# Reading a minibinder interface on NTF2-related export protein

The target was a tetrapod NTF2-related export protein, a member of a family involved in transport out of the nucleus. The site considered here was a face of its β-sheet, together with the bordering loops.

Target sequence: MSAFMDFKTRVDQACAATEEFANIYYETMDKRRQVITRLYTEDATLVWNGNAVSGQEALAKFFEMLPSSDFQVNSYDCQPVHEQATPNQTTVLVVTCGTVKFDGNKQQYFNQNFLLTEQTTNNNTVWKVMSDCLRFQESPH

Starting minibinder, 65 residues: MKFRRRPPSYEDDDGNEPLPALESEIKENRVIGFWLYKDEDGGFRLRTRRYRNGKLKAEEEQFVR

Folding the sequences together gives this model.
Amino acid sequence: MSAFMDFKTRVDQACAATEEFANIYYETMDKRRQVITRLYTEDATLVWNGNAVSGQEALAKFFEMLPSSDFQVNSYDCQPVHEQATPNQTTVLVVTCGTVKFDGNKQQYFNQNFLLTEQTTNNNTVWKVMSDCLRFQESPH
Amino acid sequence: MKFRRRPPSYEDDDGNEPLPALESEIKENRVIGFWLYKDEDGGFRLRTRRYRNGKLKAEEEQFVR
């Protein structure tokens, strides 16, 4: 309805929506891995611990090769991207960190950032990952 | 664990003036910085730098558009 909500309200709404997206993302990674790429745009890119993967087909193959996972997200933060960078499109930088246990591996700390874009289809809006970067970190002391 | 915004006056190594960025302190000795900048071709990129104990450990770039 209102296209002119104040900036703080738009930021708060975007961050609330993208935190919910992040919760759905990790549940999907853990319990519905076969459909995780539905959360990505057609030309999305991923940098997984330094290794680049691009496009739906490559992402699907990459994610399916990963062992089963148990993600626990400890922190979220977000910031809408400046309009100059993505005119006519809402983009939000989302940062998460926490732990993940892949079957056959020890539990690892991770940090991940997403560039999420809002897409509208049939008057519904959904968030999708256009760019993704994940790094594993050494355990804190 | 808490995130903290870094001052907007930071620049990348290429002398580009970055758009407002987020600097997150994941743990006491680890920091992740994010810079959004316009490249020479008119596209935008997100640069992520990860530090431990003040030393750069990883750097990635992600195309925005």

All structures and outcomes below were computed predictions, and none was tested by experiment. Each variant was made from the best design so far, called the parent, and compared with it.

## The binder's terminal loops and strands

The starting design had no reliable placement on the target, so its residues had no assignable contacts. F3V+A21L+E60K altered its N-terminal loop, second strand and fifth strand. This variant was predicted to bind worse. It too lacked a clear pose, and no single change could be blamed.

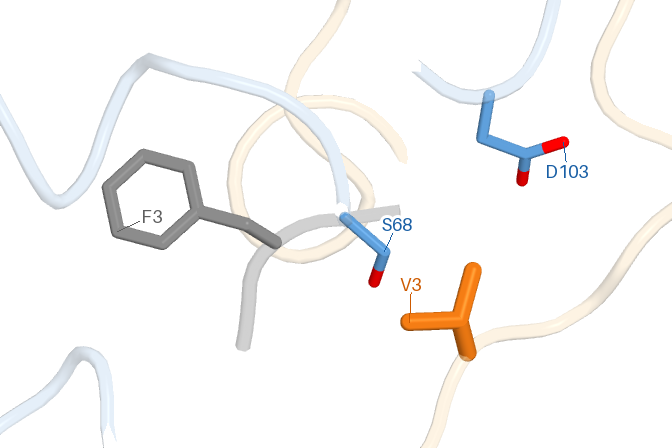
F3V near target Ser68 and Asp103, with the old binder laid onto the new pose, the old side chain gray, the new one orange and target residues blue. Throughout, dashed lines are the polar contacts of just the one model drawn; only those that persist from model to model count as bonds in the text.

R30K exchanged one positive side chain for another in the third strand. Predicted binding stayed about the same. The placement remained uncertain, and Arg30 was kept.

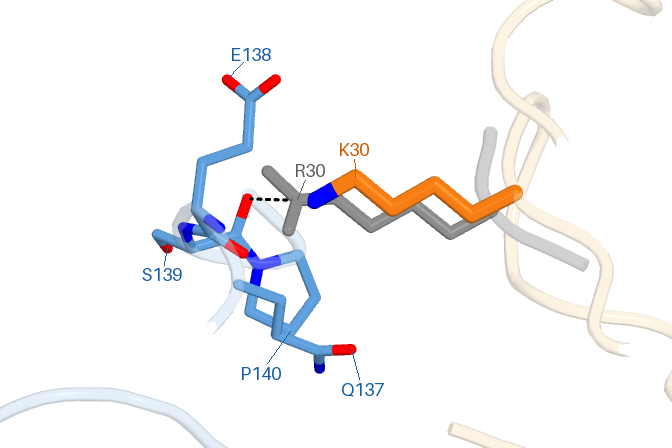
R30K with target Gln137, Glu138, Ser139 and Pro140.

R50S+E60Q+Q62M removed charges from the fourth and fifth strands and replaced a fifth-strand amide with methionine. The prediction was for worse binding, with no dependable structure to explain it.

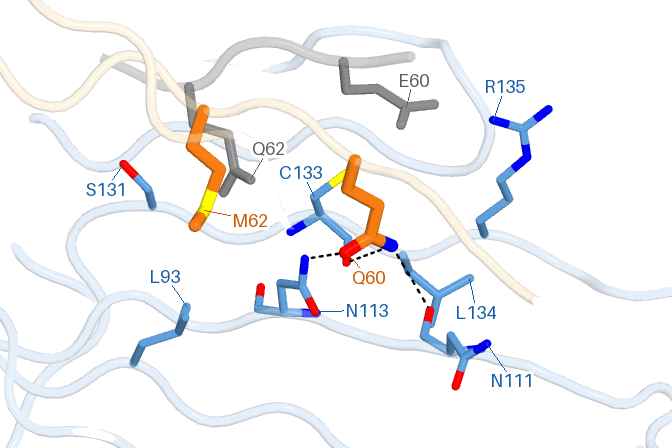
Q62M and E60Q with target residues including Asn113, Ser131, Cys133 and Arg135.

A58P put proline in the fifth strand and was predicted to bind worse. Proline lacks the backbone NH used in strand pairing, so it may have disturbed the sheet, although the pose was still unresolved.

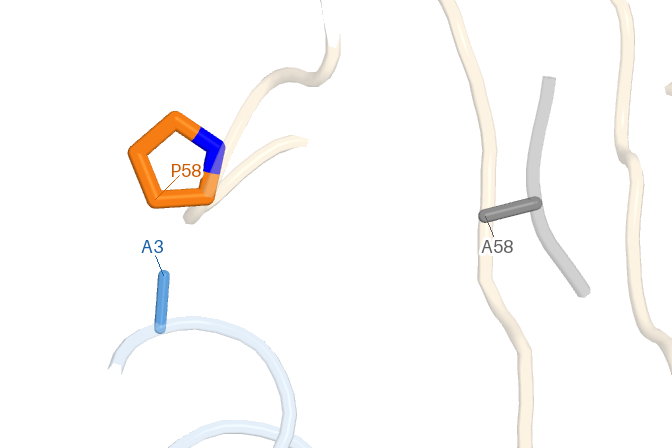
A58P near target Ala3, with the old binder laid onto the new pose.

A21I+Q62F+R65L added hydrophobic bulk to the second strand, fifth strand and C-terminus. Binding was predicted to be worse, and no trustworthy contacts emerged to suggest why.

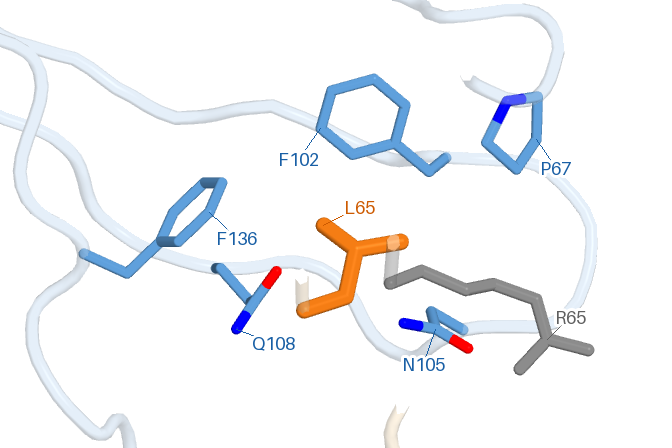
R65L near target Pro67, Phe102 and Phe136, with the old binder overlaid on the new pose.

F3R replaced an aromatic ring in the N-terminal loop with a positive charge. The variant was predicted to bind worse. Like the earlier one containing Val3, it had no settled pose, leaving the cause open.

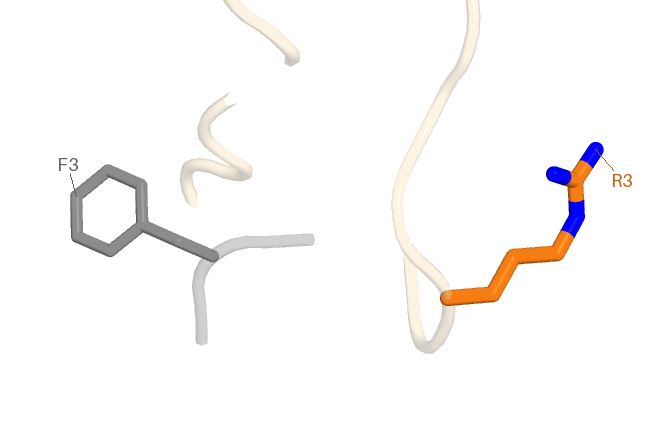
F3R with the old binder laid onto the new pose and no target residue close enough to draw.

P20L replaced a second-strand proline with leucine. This design was predicted to bind better and became the parent. It had a defined pose, in which Leu20 rested against target Val81. Leucine probably offered a useful hydrophobic contact, and removing proline may also have made the strand more regular.

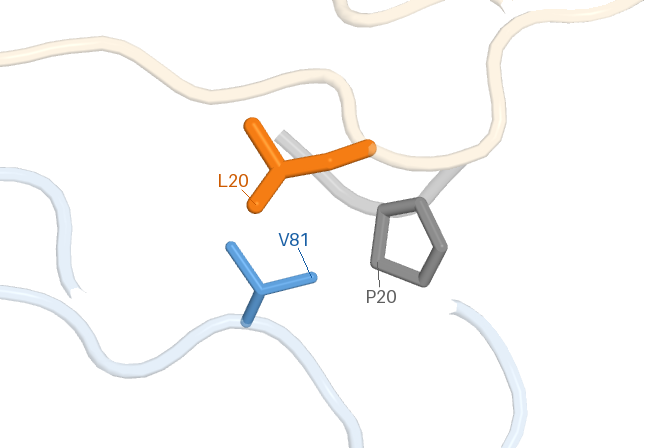
P20L beside target Val81, with the old binder overlaid on the new pose.

## The target's sheet around Met130 to Arg135

F34L+Q62N+V64E changed residues facing the target's sheet. Binder Phe34 lay against Leu93, Val95 and Asn113, and binder Val64 against Leu115 and Met130. Binder Gln62 hydrogen-bonded to the Thr45 side chain and the backbones of Thr45 and Asp132, while touching Val47 and Ser131.

The combination was predicted to bind worse. Asn62 kept the hydrogen bonds but lost target Val47, Leu34 retained only target Asn113, and Glu64 only target Met130. Lost hydrophobic packing plausibly outweighed the contacts that other binder leucines gained with target Leu93 and Leu115, though the changes could not be judged separately.

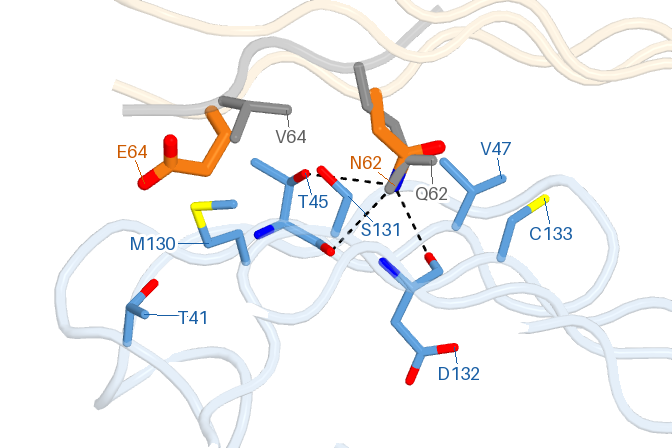
Q62N and V64E with target residues including Thr45, Val47, Met130 and Asp132.

E60D shortened a fifth-strand acid that formed a salt bridge with target Arg135 and touched Val47 and Cys133. The variant was predicted to bind far better and was carried forward. Asp60 kept the same partners, while binder Leu20, Ile26 and Leu36 gained contacts with target Gln84, Cys97 and Ala85, respectively. A shorter salt-bridging side chain may have let the binder seat more favorably, but the local contacts did not explain so large a gain.

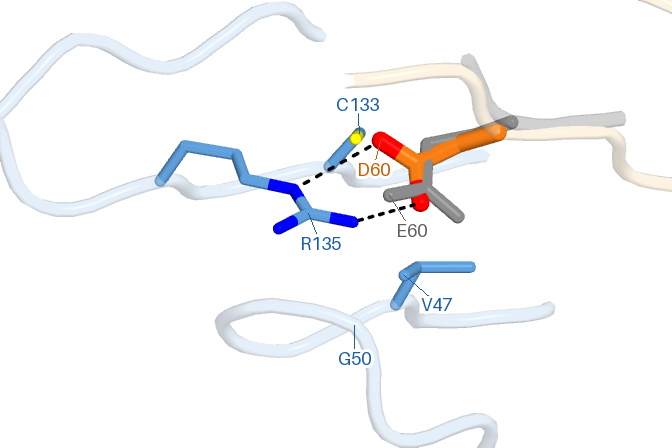
E60D with target Val47, Gly50, Cys133 and Arg135.

## The binder's second and fifth strands

S24V placed a β-branched hydrophobic residue in the second strand, where serine had no consistent target partner. Predicted binding was essentially unchanged, and the parent stayed. Val24 reached target Val95, but binder Leu20 lost Gln84 and binder Phe44 lost Ala85, perhaps an even trade.

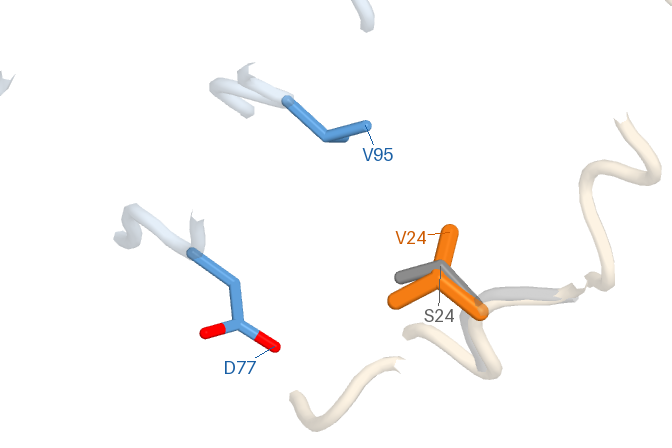
S24V with target Asp77 and Val95.

S24V+K27S+V64I combined that change with others at Lys27, which only grazed target Pro140, and Val64, which sat on target Leu115 and Met130. Better binding was predicted, and all three changes entered the parent. Ile64 extended its packing to target Ser131, Ser27 met target His141, and Val24 made no lasting contact this time. Binder Lys2 lost its backbone hydrogen bond to target Asp77, and binder Leu20 and Asp60 parted from Gln84 and Val47, respectively.

Since S24V alone had been neutral, the benefit probably involved fuller packing by isoleucine, the smaller residue near the target's tail, or both.

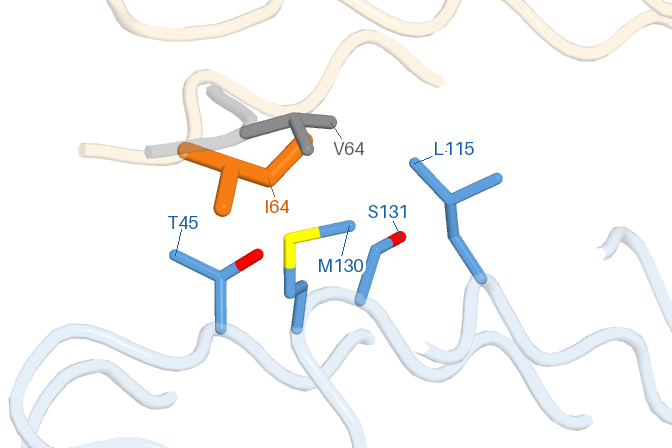
V64I with target Thr45, Leu115, Met130 and Ser131.

## The target's central patch around Leu93 and Leu115

L46T put a smaller, more polar residue in the fourth strand, where leucine lightly brushed target Asn113 and Ser131. It was predicted to bind worse. Thr46 made only glancing contact with target Leu115 and Ser131. Elsewhere the binder gained packing on Leu93, Cys133 and Asn111, but its Phe34 lost Val95 and its Ser27 lost His141. Leu46 may therefore have supported the shape of the binding face despite little direct contact.

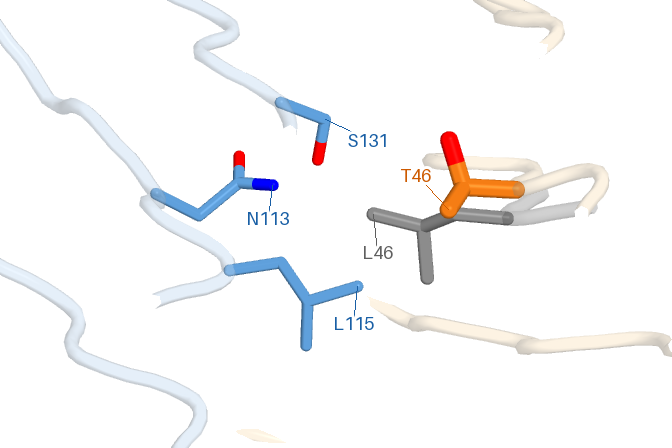
L46T with target Asn113, Leu115 and Ser131.

F34Y added a hydroxyl to the third-strand ring that covered target Leu93, Val95 and Asn113. Predicted binding became far worse. Tyr34 touched the same residues, but binder Arg30 lost packing against the target's tail, binder Arg50 came close to the like-charged target Arg135, and Leu20 replaced Leu22 against target Gln79. A likely cost was burying a hydroxyl on a largely nonpolar patch without a hydrogen-bond partner.

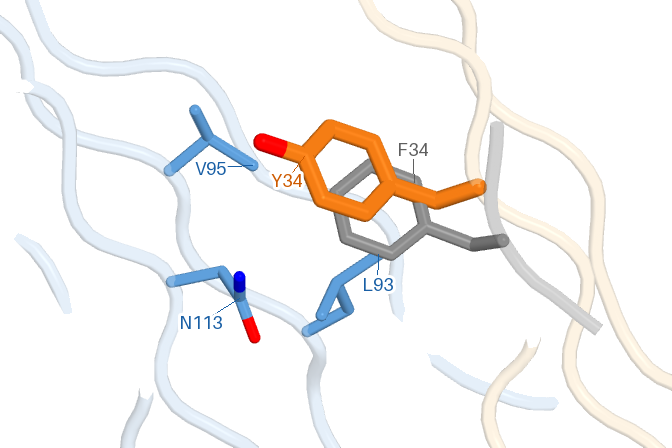
F34Y with target Leu93, Val95 and Asn113.

L36Y enlarged the third-strand residue that leaned on target Val81. This variant was predicted to bind far worse. Tyr36 left Val81 and merely skimmed target Leu93, Asn113 and Leu115, while the binder also lost packing on Gln79 and His141. The large, rigid ring probably could not fit where leucine had.

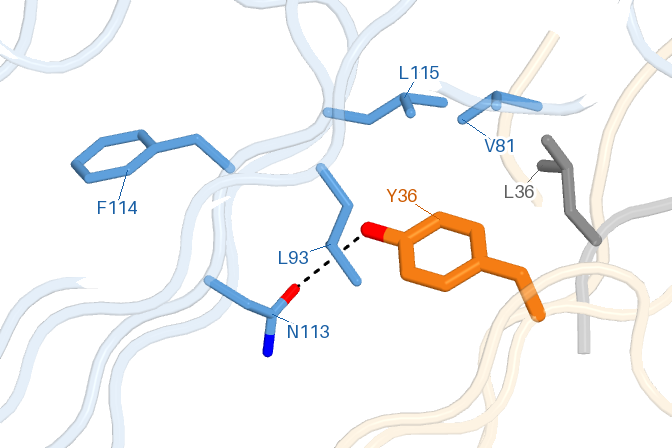
L36Y with target residues including Val81, Leu93, Asn113 and Leu115.

## The charged sites at target Arg135 and Asp77

A58K lengthened a small fifth-strand residue that sat against target Arg135. The prediction was for far worse binding. Lys58 still touched that arginine but brought a positive charge close to it, as did binder Arg50, and contacts with target Gln137 and His141 were lost. Repulsion was the likely cause. Together with A58P, this suggested a position suited to a small, neutral residue compatible with a strand.

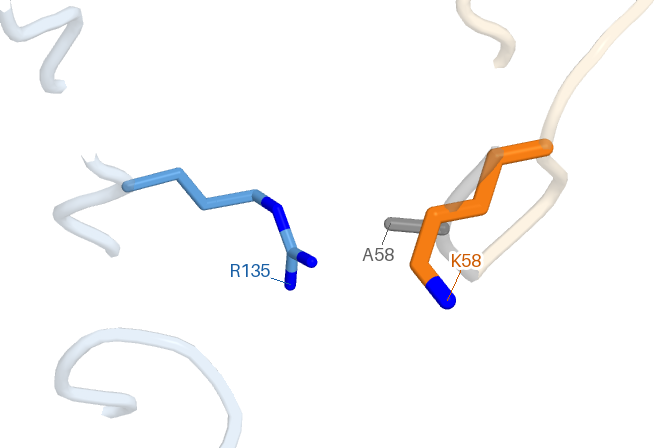
A58K beside target Arg135.

R50W replaced a fourth-strand arginine that hydrogen-bonded to target Asn111, Asn113 and the Cys133 backbone, and lay alongside Arg135. The variant was predicted to bind worse. Trp50 pressed against target Asn111, Cys133 and Arg135 without those hydrogen bonds, and binder Arg30 shifted from target His141 to the backbones of Glu138 and Ser139. Bulk apparently could not replace the polar network, a reading consistent with the earlier combination containing R50S.

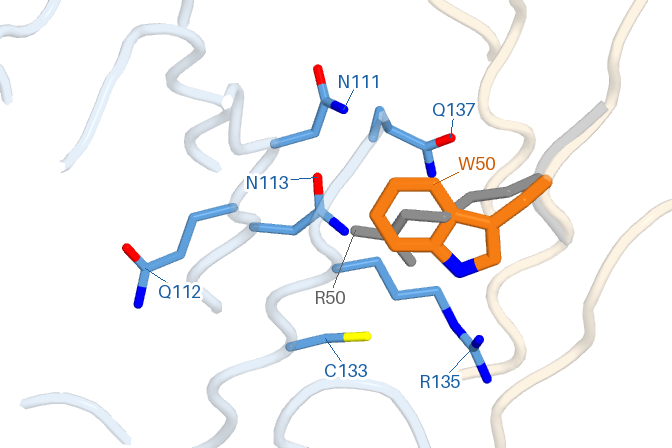
R50W with target residues including Asn111, Asn113, Cys133 and Arg135.

R5H changed a first-strand arginine that formed a salt bridge with target Asp77 and hydrogen bonds with Gln79 and the Cys78 backbone. Worse binding was predicted. His5 hydrogen-bonded to Asp77 and touched Gln79, but the salt bridge and the other hydrogen bonds disappeared. Histidine, shorter and mostly neutral, probably lacked the necessary reach and charge.

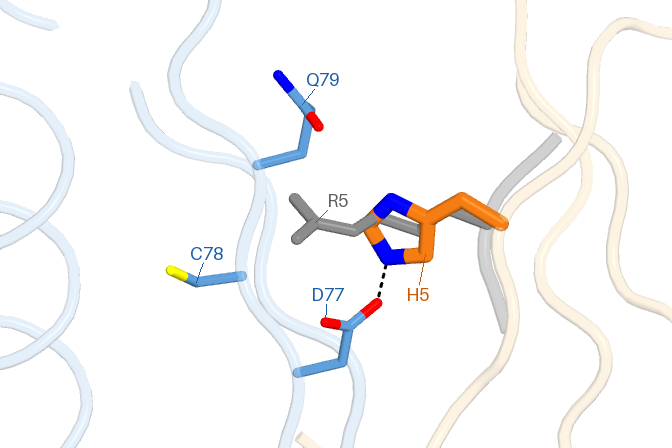
R5H with target Asp77, Cys78 and Gln79.

## The whole interface

The best design carried P20L+S24V+K27S+E60D+V64I. It had a confidently modelled interface and was predicted to bind far better than the start.

Final sequence: MKFRRRPPSYEDDDGNEPLLALEVEISENRVIGFWLYKDEDGGFRLRTRRYRNGKLKAEDEQFIR

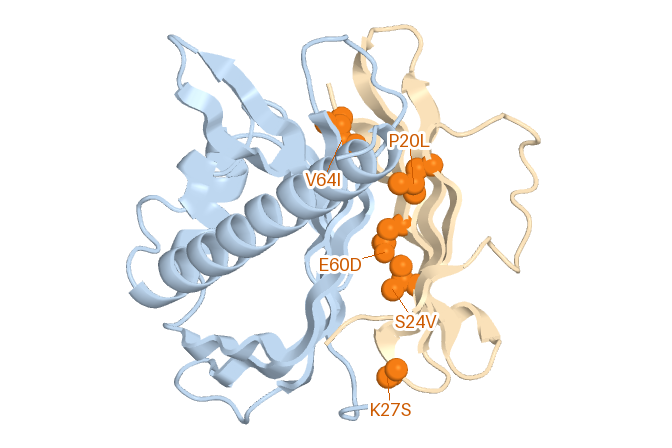
The final complex, with the target pale blue, the binder pale orange and side chains that differ from the start as orange spheres.

The predictions favored closely fitted hydrophobic side chains across the target's sheet: binder Phe34 on Leu93 and Val95, leucines at binder positions 20 and 36 on Val81, and a branched aliphatic residue at binder position 64 on Leu115 and Met130. Binder Phe3 also covered target Val95 and Cys97, and leucine was preferred to threonine at position 46.

Around that packing, the predictions favored polar groups of matching length and charge. These were binder Arg5 at target Asp77, binder Arg50 at Asn111 and Asn113, and especially aspartate over glutamate at binder position 60, opposite Arg135. In the model, binder Gln62 also hydrogen-bonded to Thr45 and Asp132, and binder Arg30 and Arg52 paired with Glu138, although their separate contributions were not established.

The predictions disfavored tyrosine at binder positions 34 and 36, proline at strand positions 20 and 58, replacement of the hydrogen-bonding arginines at 5 and 50, and a positive charge at position 58 beside target Arg135.